# Side-chain changes in a nanobody against a Thermococcus RelE/StbE mRNA interferase

The nanobody covered a helical face of the target, the Thermococcus mRNA interferase RelE/StbE, along with neighbouring loops and strand edges. All structures and binding changes were computed, reflecting a model's assessment of each variant's interface rather than any measurement.

Target sequence: MSSGGSWVYKLLFHREVLKDMKKIPPETQLRIKQVLQTLKIAPESIHKKPLKGYDDLFSVRVGDYRIIIEPNHEENIIFVWMISHRGKVYERLKRRKGE

Starting nanobody: QVQLVESGGGSVQAGGSLRLSCAASGRTVSFRNMAWFRQAPGKERENVAVITWKDGKTYYAESVKGRFTISRDNAKNTVYLQMNSLKPEDTAVYYCAALEDDDDDDKGNGWWQYWGQGTQVTVSS

The two are predicted to dock like this:
């Protein structure tokens, strides 16, 4: 039996994500919050793209913005690294990961 | 041009059941996902159930597992939410949401493109 069946995922957030959200237009903030709710209960159903140059990171698209996530299916955890405009993802992510 | 219309809301006593429907109309679309959300007064909207269109997999919030069942009717482009063992905490406006399965990930608007206007569910103790 797979351990990932009906279990709800725990979302963990990088400490700067709240600051990221505050920079985003309110209407898009609402859409992002709704997608985060879906990530918690249906992570396998979320269409996401592998992030170039990173093995375990994915990008979830909401308009011009991206939610950068690191799923851990063994622990039923999704770590949210950042929420950023699509044009700023790689530069800002390098700083957050210490790369 | 794609419209989602919910129906089936109403008032019931605690322990009762309701079945919500959400029909998609307008242009013909292929869906990737459909979902039910709910929003109680003074609270943020929460996702309560998701169905994946192609394989029919279903997902539920912990607060509704075992009580709610999402299902679909492919022929009618309709999703349902069967709500059993209703509690006063389930009182909310219920919204249907959908994501179109488009061919080009770079051209779409991303997640939860379409929303219905909502249907009220009231559960009295």
């Amino acid at each position: 039996m797979s351990s990932g069946g009906s279990w709800v995922y725990k979302l963990l957030f990088h400490r700067e994500v709240l600051k990221d959200m505050k920079k985003i237009p309110p209407e898009t903030q609402l859409r992002i919050k709704q997608v985060l709710q879906t990530l918690k209960i249906a992570p396998e159903s979320i269409h996401k793209k592998p992030l170039k140059g990173y093995d375990d990171l994915f990008s979830v698209r909401v308009g011009d913005y991206r939610i950068i996530i690191e799923p851990n299916h063994e622990e039923n955890i999704i770590f949210v690294w950042m929420i950023s405009h699509r044009g700023k993802v790689y530069e800002r992510l390098k700083r957050r990961k210490g790369e | 041009q794609v419209q989602l219309v919910e129906s089936g809301g109403g008032s019931v006593q605690a322990g009762g059941s309701l079945r919500l429907s959400c029909a998609a109309s307008g242009r013909t679309v292929s869906f990737r996902n459909m979902a039910w959300f709910r929003q109680a007064p003074g609270k943020e909207r929460e996702n309560v159930a998701v169905i994946t269109w192609k394989d029919g997999k279903t997902y539920y919030a912990e607060s509704v597992k075992g009580r709610f069942t999402i299902s679909r009717d492919n022929a009618k482009n309709t999703v349902y939410l069967q709500m059993n063992s209703l509690k006063p905490e389930d009182t909310a406006v219920y919204y249907c949401a959908a994501l179109e399965d488009d061919d080009d990930d770079d051209k779409g608007n991303g997640w939860w493109q379409y929303w219905g206007q909502g249907t009220q569910v009231t559960v009295s103790s």

Residues are numbered sequentially along each chain, not by an antibody scheme. Changes always refer to the binder, and each mutant was built on and compared with the baseline, the best design up to that point.

## 1. Asn33Phe

Asn33, in CDR1, only grazed target Ser45. Engineered into the baseline, Asn33Phe was predicted to loosen binding greatly. No reliable pose emerged, perhaps because the site had no room for an aromatic ring.

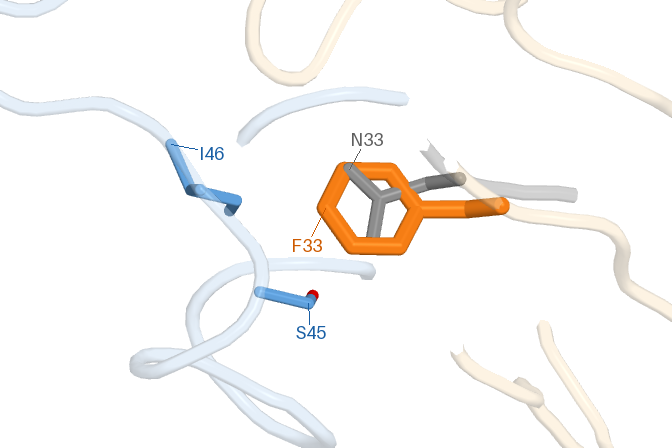
Asn33Phe beside target Ser45 and Ile46, with the old side chain gray, the new one orange and target residues blue. Only one of the repeated predictions is pictured each time, with dashes for its possible hydrogen bonds; the text follows the consensus of the predictions, so the two can differ.

## 2. Asn33Thr/Gly108Gln/Asn109Asp

Alongside the Asn33 change, this mutant altered CDR3, where the Gly108 backbone hydrogen-bonded to target Arg61 and the Asn109 backbone to target Arg31 and Gly63. The predicted effect was a probable wash. Gln108 lay against target His47, while Asp109 met Arg61 and bonded to the Gly63 backbone. Backbone bonds to Arg61 moved to other loop residues, suggesting an even trade. The baseline stayed.

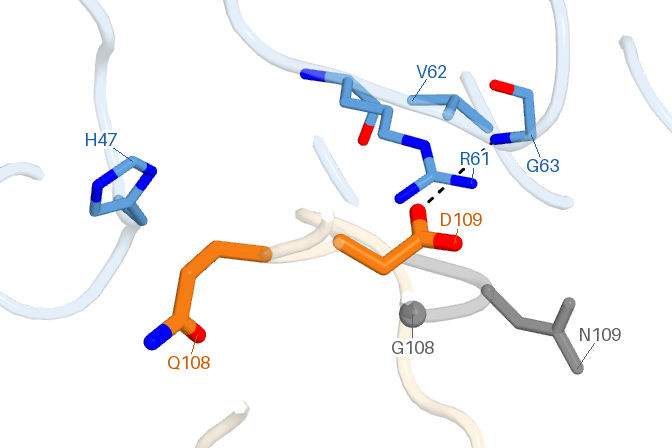
Asn109Asp and Gly108Gln near target His47, Arg61 and Gly63, with the old binder laid onto the new pose.

## 3. Tyr59Val

Tyr59, in CDR2, rested on target Ile41, Ala42 and Ser45. The Tyr59Val variant was expected to lose much of its affinity. The complex could not be modelled with confidence; a short, branched side chain probably could not span this patch.

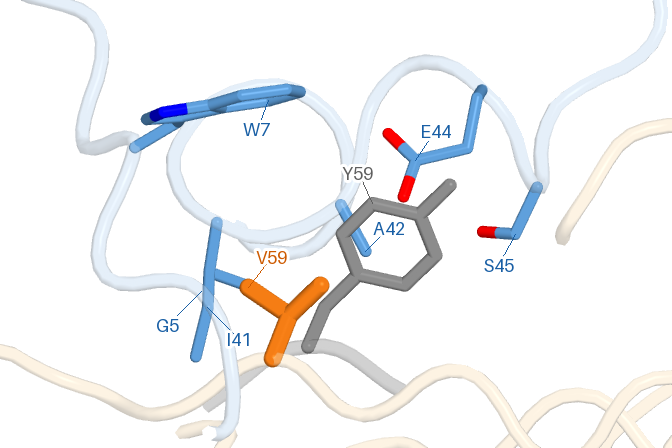
Tyr59Val near target Ile41, Ala42, Glu44 and Ser45.

## 4. Asn109Asp

Asn109, held through its backbone to target Arg31 and Gly63, was here changed alone. Asn109Asp tightened predicted binding and entered the baseline. Aspartate kept those bonds and added a salt bridge with Arg31. Being nearly identical in shape to asparagine, it probably supplied a complementary charge without disturbing the loop.

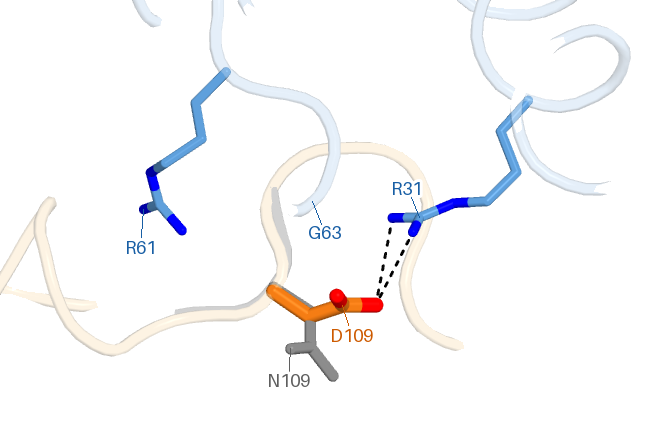
Asn109Asp near target Arg31, Arg61 and Gly63.

## 5. Asp109Glu

Asp109, now paired with target Arg31, was lengthened by a methylene group. The model indicated little net change, and aspartate was kept. Glu109 formed its salt bridge with target Arg61 instead, while binder Glu44 lost its pairing with target Lys33. With arginines on either side, the position apparently accepted an acid of either length.

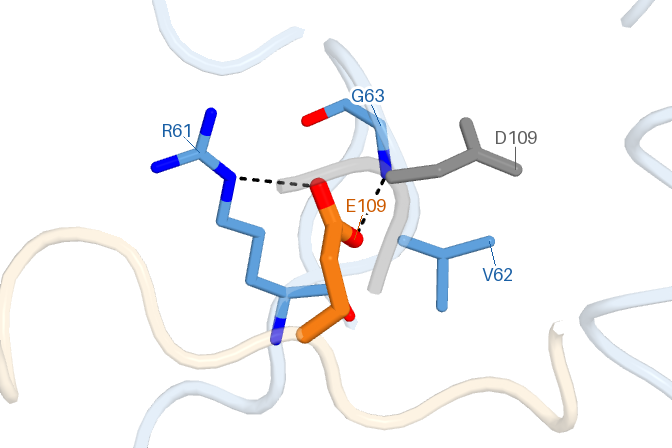
Asp109Glu near target Arg61, Val62 and Gly63, with the old binder laid onto the new pose.

## 6. Tyr59Asn

The ring covering target Ile41, Ala42 and Ser45 was exchanged for a small amide. This variant was predicted to lose affinity. Asn59 still touched Ile41 and Ala42 and hydrogen-bonded to target Ser6 and Glu44, but binder contacts with Ser45 and His47 were lost. The new polar bonds seemingly did not make up for tyrosine's fit.

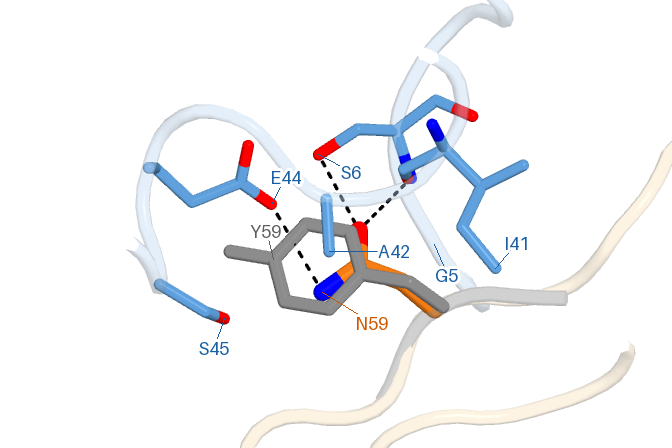
Tyr59Asn near target Ser6, Ile41, Ala42, Glu44 and Ser45.

## 7. Tyr59Val

Valine again replaced the tyrosine on target Ile41, Ala42 and Ser45, this time alongside Asp109. Computed binding loosened sharply. As before, no dependable pose was found, so the added charge in CDR3 did not appear to compensate.

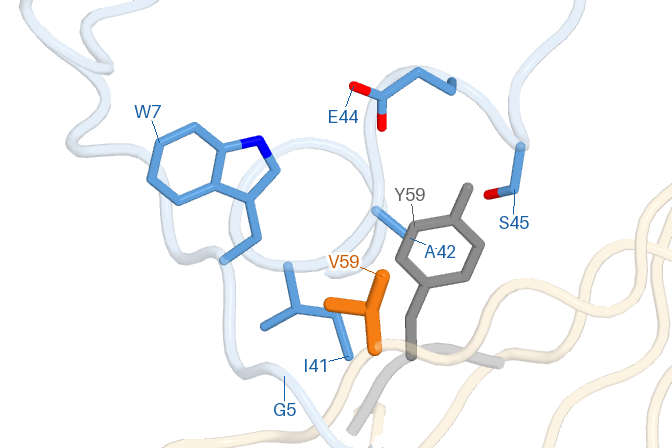
Tyr59Val beside target Ile41, Ala42, Glu44 and Ser45.

## 8. Arg32Thr/Tyr59Trp/Trp111Glu

Arg32, in CDR1, leaned on target His47, and Tyr59 occupied its usual patch. Trp111, in CDR3, nestled against target Val35, Ser45, Ile46 and His47, with backbone bonds to Arg31 and Arg61. The prediction was a severe impairment, with no credible complex. Placing a charge in a partly hydrophobic site may have been costly, but the changes could not be separated.

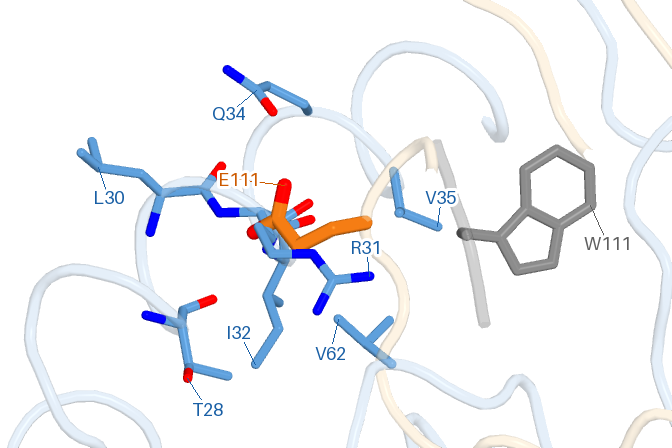
Trp111Glu near target Arg31, Gln34, Val35 and Val62, with the variant laid onto the earlier design's pose.

## 9. Tyr59Phe

This change removed only the hydroxyl from the ring on target Ile41, Ala42 and Ser45. The variant was expected to lose affinity. Phe59 touched target Ser6, Ile41, Ala42 and Glu44, while binder Asp105 and Trp111 lost hydrogen bonds to target His47. A ring alone seemed insufficient, although no hydrogen bond from the tyrosine hydroxyl had been identified to explain why.

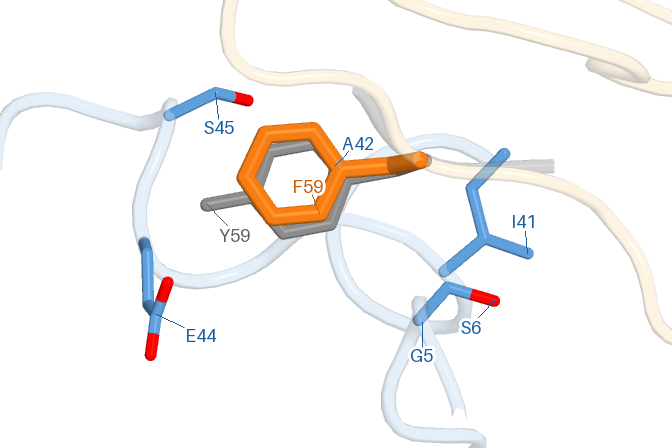
Tyr59Phe near target Ser6, Ile41, Ala42, Glu44 and Ser45.

## 10. Val50Thr/Tyr59Trp/Trp111Tyr

Val50, in CDR2, touched target Ala42 beside Tyr59, while Trp111 filled the site around target Ile46 and His47. Together, the changes were predicted to weaken binding drastically, leaving no trustworthy pose. Both ring replacements were aromatic, so shape may have mattered, but the polar Thr50 could also have contributed.

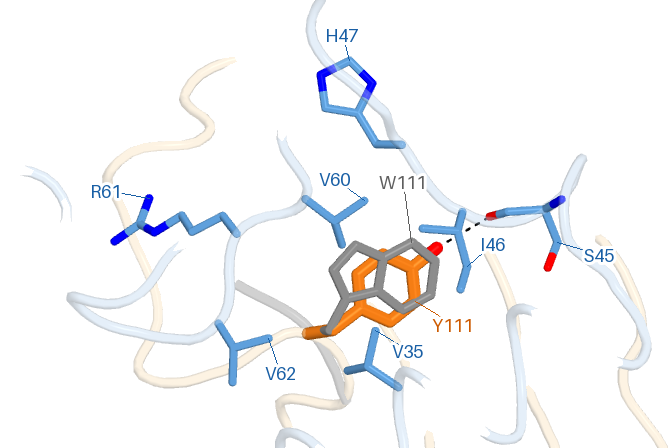
Trp111Tyr near target Val35, Ile46, His47, Val60 and Arg61.

## 11. Lys57Ile

Lys57, in CDR2, had no lasting contact with the target. Lys57Ile was, by prediction, a probable impairment. Isoleucine made no stable contact either, but binder Thr52 left target Ser45, and CDR3 lost hydrogen bonds to target His47 and Arg31. Local contacts did not explain this apparently indirect effect.

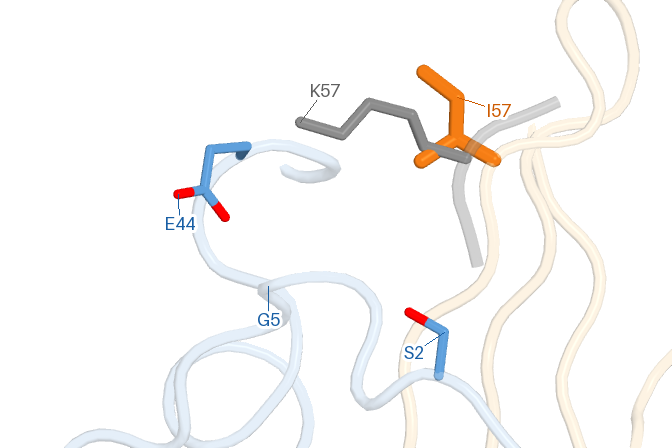
Lys57Ile with target Ser2, Gly5 and Glu44.

## 12. Asn33Thr

Asn33, at the edge of target Ser45, now received threonine without accompanying changes. The variant was computed to lose affinity. Thr33 brushed Ser45 much as asparagine had, so the contacts offered no explanation.

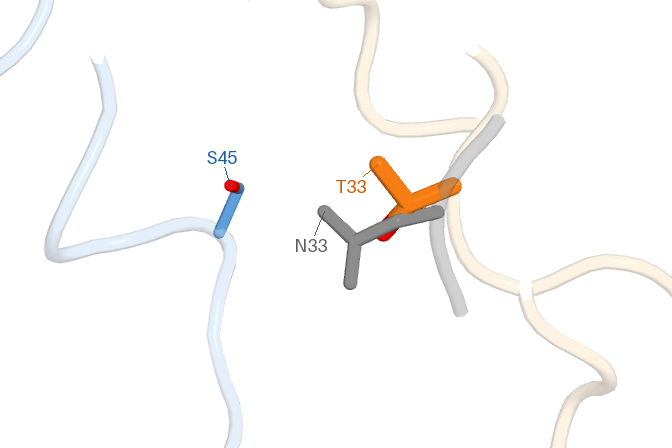
Asn33Thr beside target Ser45.

## 13. Tyr59Lys/Asp105Phe/Gly110Glu

Besides Tyr59, this mutant altered CDR3 Asp105, which engaged target His47, Lys49 and Arg61, and Gly110, which skimmed target Arg31 and Arg61. Predicted binding became far looser, and no convincing pose remained. Losing both the tyrosine and an acid facing basic residues was a plausible cause, though no change was isolated.

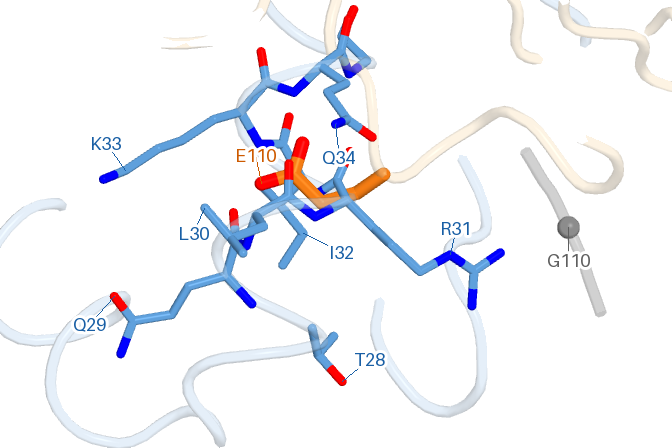
Gly110Glu near target Arg31, Gln34 and Val35, with the variant laid onto the earlier design's pose.

## 14. Asp104Phe

Asp104, in CDR3, made only marginal contact with target Arg61. The model pointed to a probable impairment. Phe104 found no steady partner, and neighbouring Asp105 lost its hydrogen bonds to target His47 and Arg61. The aspartate may have supported the loop's shape or its attraction to this basic surface.

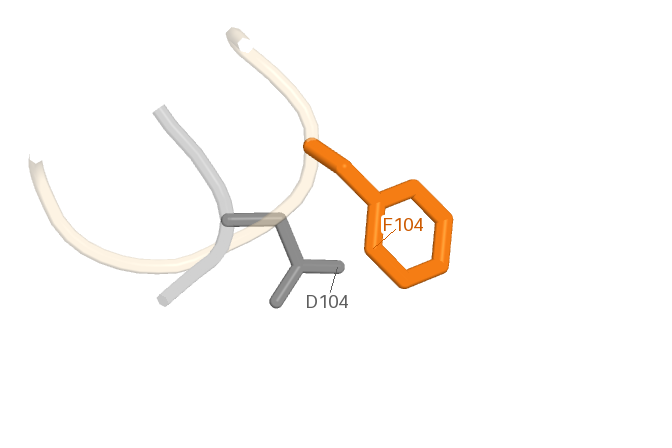
Asp104Phe, with no target residue close enough to be drawn.

## 15. Gly110Met

Gly110 had no side chain and scarcely reached target Arg31 and Arg61. The Gly110Met variant was predicted to gain affinity and became the baseline. Met110 settled against target Ile46, His47 and Val60 and paired backbone to backbone with Arg61, largely taking over the site of binder Trp111, which moved to target Arg31 and Val62. The flexible, hydrophobic side chain probably fitted well enough to outweigh lost contacts, including the Asp105 hydrogen bond to target His47.

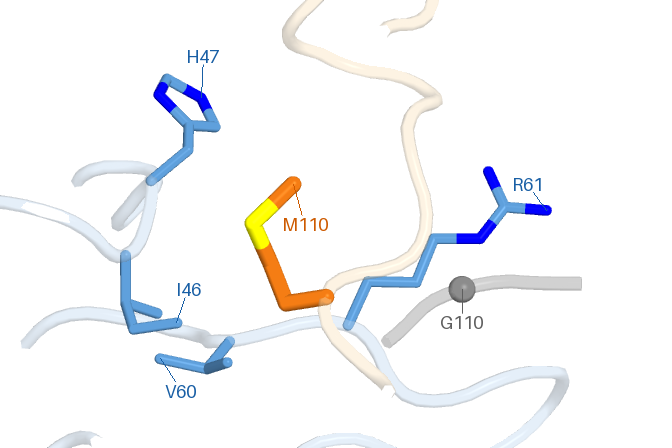
Gly110Met near target Ile46, His47, Val60 and Arg61, with the old binder laid onto the new pose.

## 16. Lys107Asp/Gly108Gln/Trp111Gln

In the rearranged CDR3, the Lys107 backbone bonded to target Arg61, Gly108 lay just within reach of it, and Trp111 rested on target Arg31 and Val62. Engineered into the baseline, these changes tightened predicted binding and were retained. Asp107 kept the backbone bond and formed salt bridges with target Arg61 and Arg66, Gln108 lay against His47, and Gln111 hydrogen-bonded to Arg31. Charge reversal beside arginines was a plausible benefit, and Met110 may have made the tryptophan dispensable, but no single change could be credited.

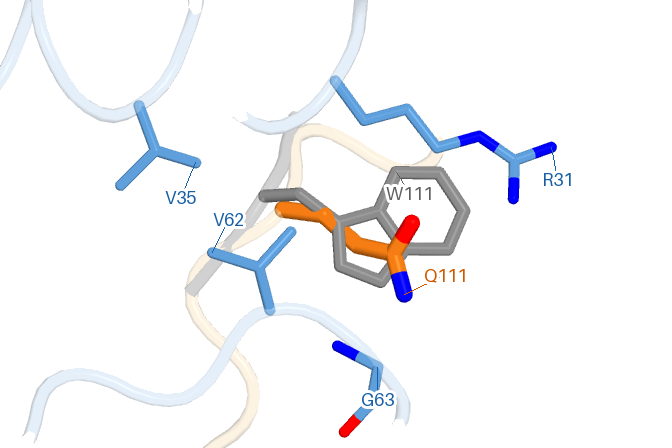
Trp111Gln near target Arg31, Val35, Val62 and Gly63.

## Final design

The best design was mutant 16, which carried Lys107Asp/Gly108Gln/Asn109Asp/Gly110Met/Trp111Gln. Its interface was modelled with confidence, and its predicted binding far exceeded that of the starting nanobody.

Final sequence: QVQLVESGGGSVQAGGSLRLSCAASGRTVSFRNMAWFRQAPGKERENVAVITWKDGKTYYAESVKGRFTISRDNAKNTVYLQMNSLKPEDTAVYYCAALEDDDDDDDQDMQWQYWGQGTQVTVSS

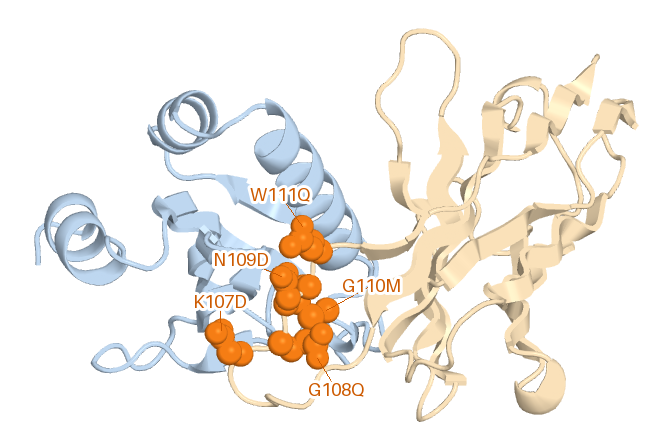
The final complex, with the target pale blue, the binder pale orange and side chains that differ from the start as orange spheres.

## What the target favored in a binder

The predictions favored an acidic CDR3 facing target Arg31, Arg61 and Arg66. Aspartate or glutamate suited binder position 109, and Asp107 belonged to a favorable combination. They also favored a hydrophobic side chain against target Ile46 and His47, supplied first by Trp111 and then by Met110, with backbone pairing to target Arg61. Polar Gln111 was accommodated with methionine in that site.

On the helical face, the predictions favored Tyr59 over target Ala42, beside binder Val50. Other contacts persisted but were never varied: binder Phe37 and Trp115 on target Gln34, binder Asn47 and Trp112 on target Thr38, and binder Glu44 with target Lys33.

The predictions argued against replacing Tyr59, even with phenylalanine, and against phenylalanine or threonine in place of Asn33, which ended up hydrogen-bonded to the backbone of target Ser45. They also disfavored hydrophobic replacements for Lys57 and Asp104, although neither had appreciable contact with the target.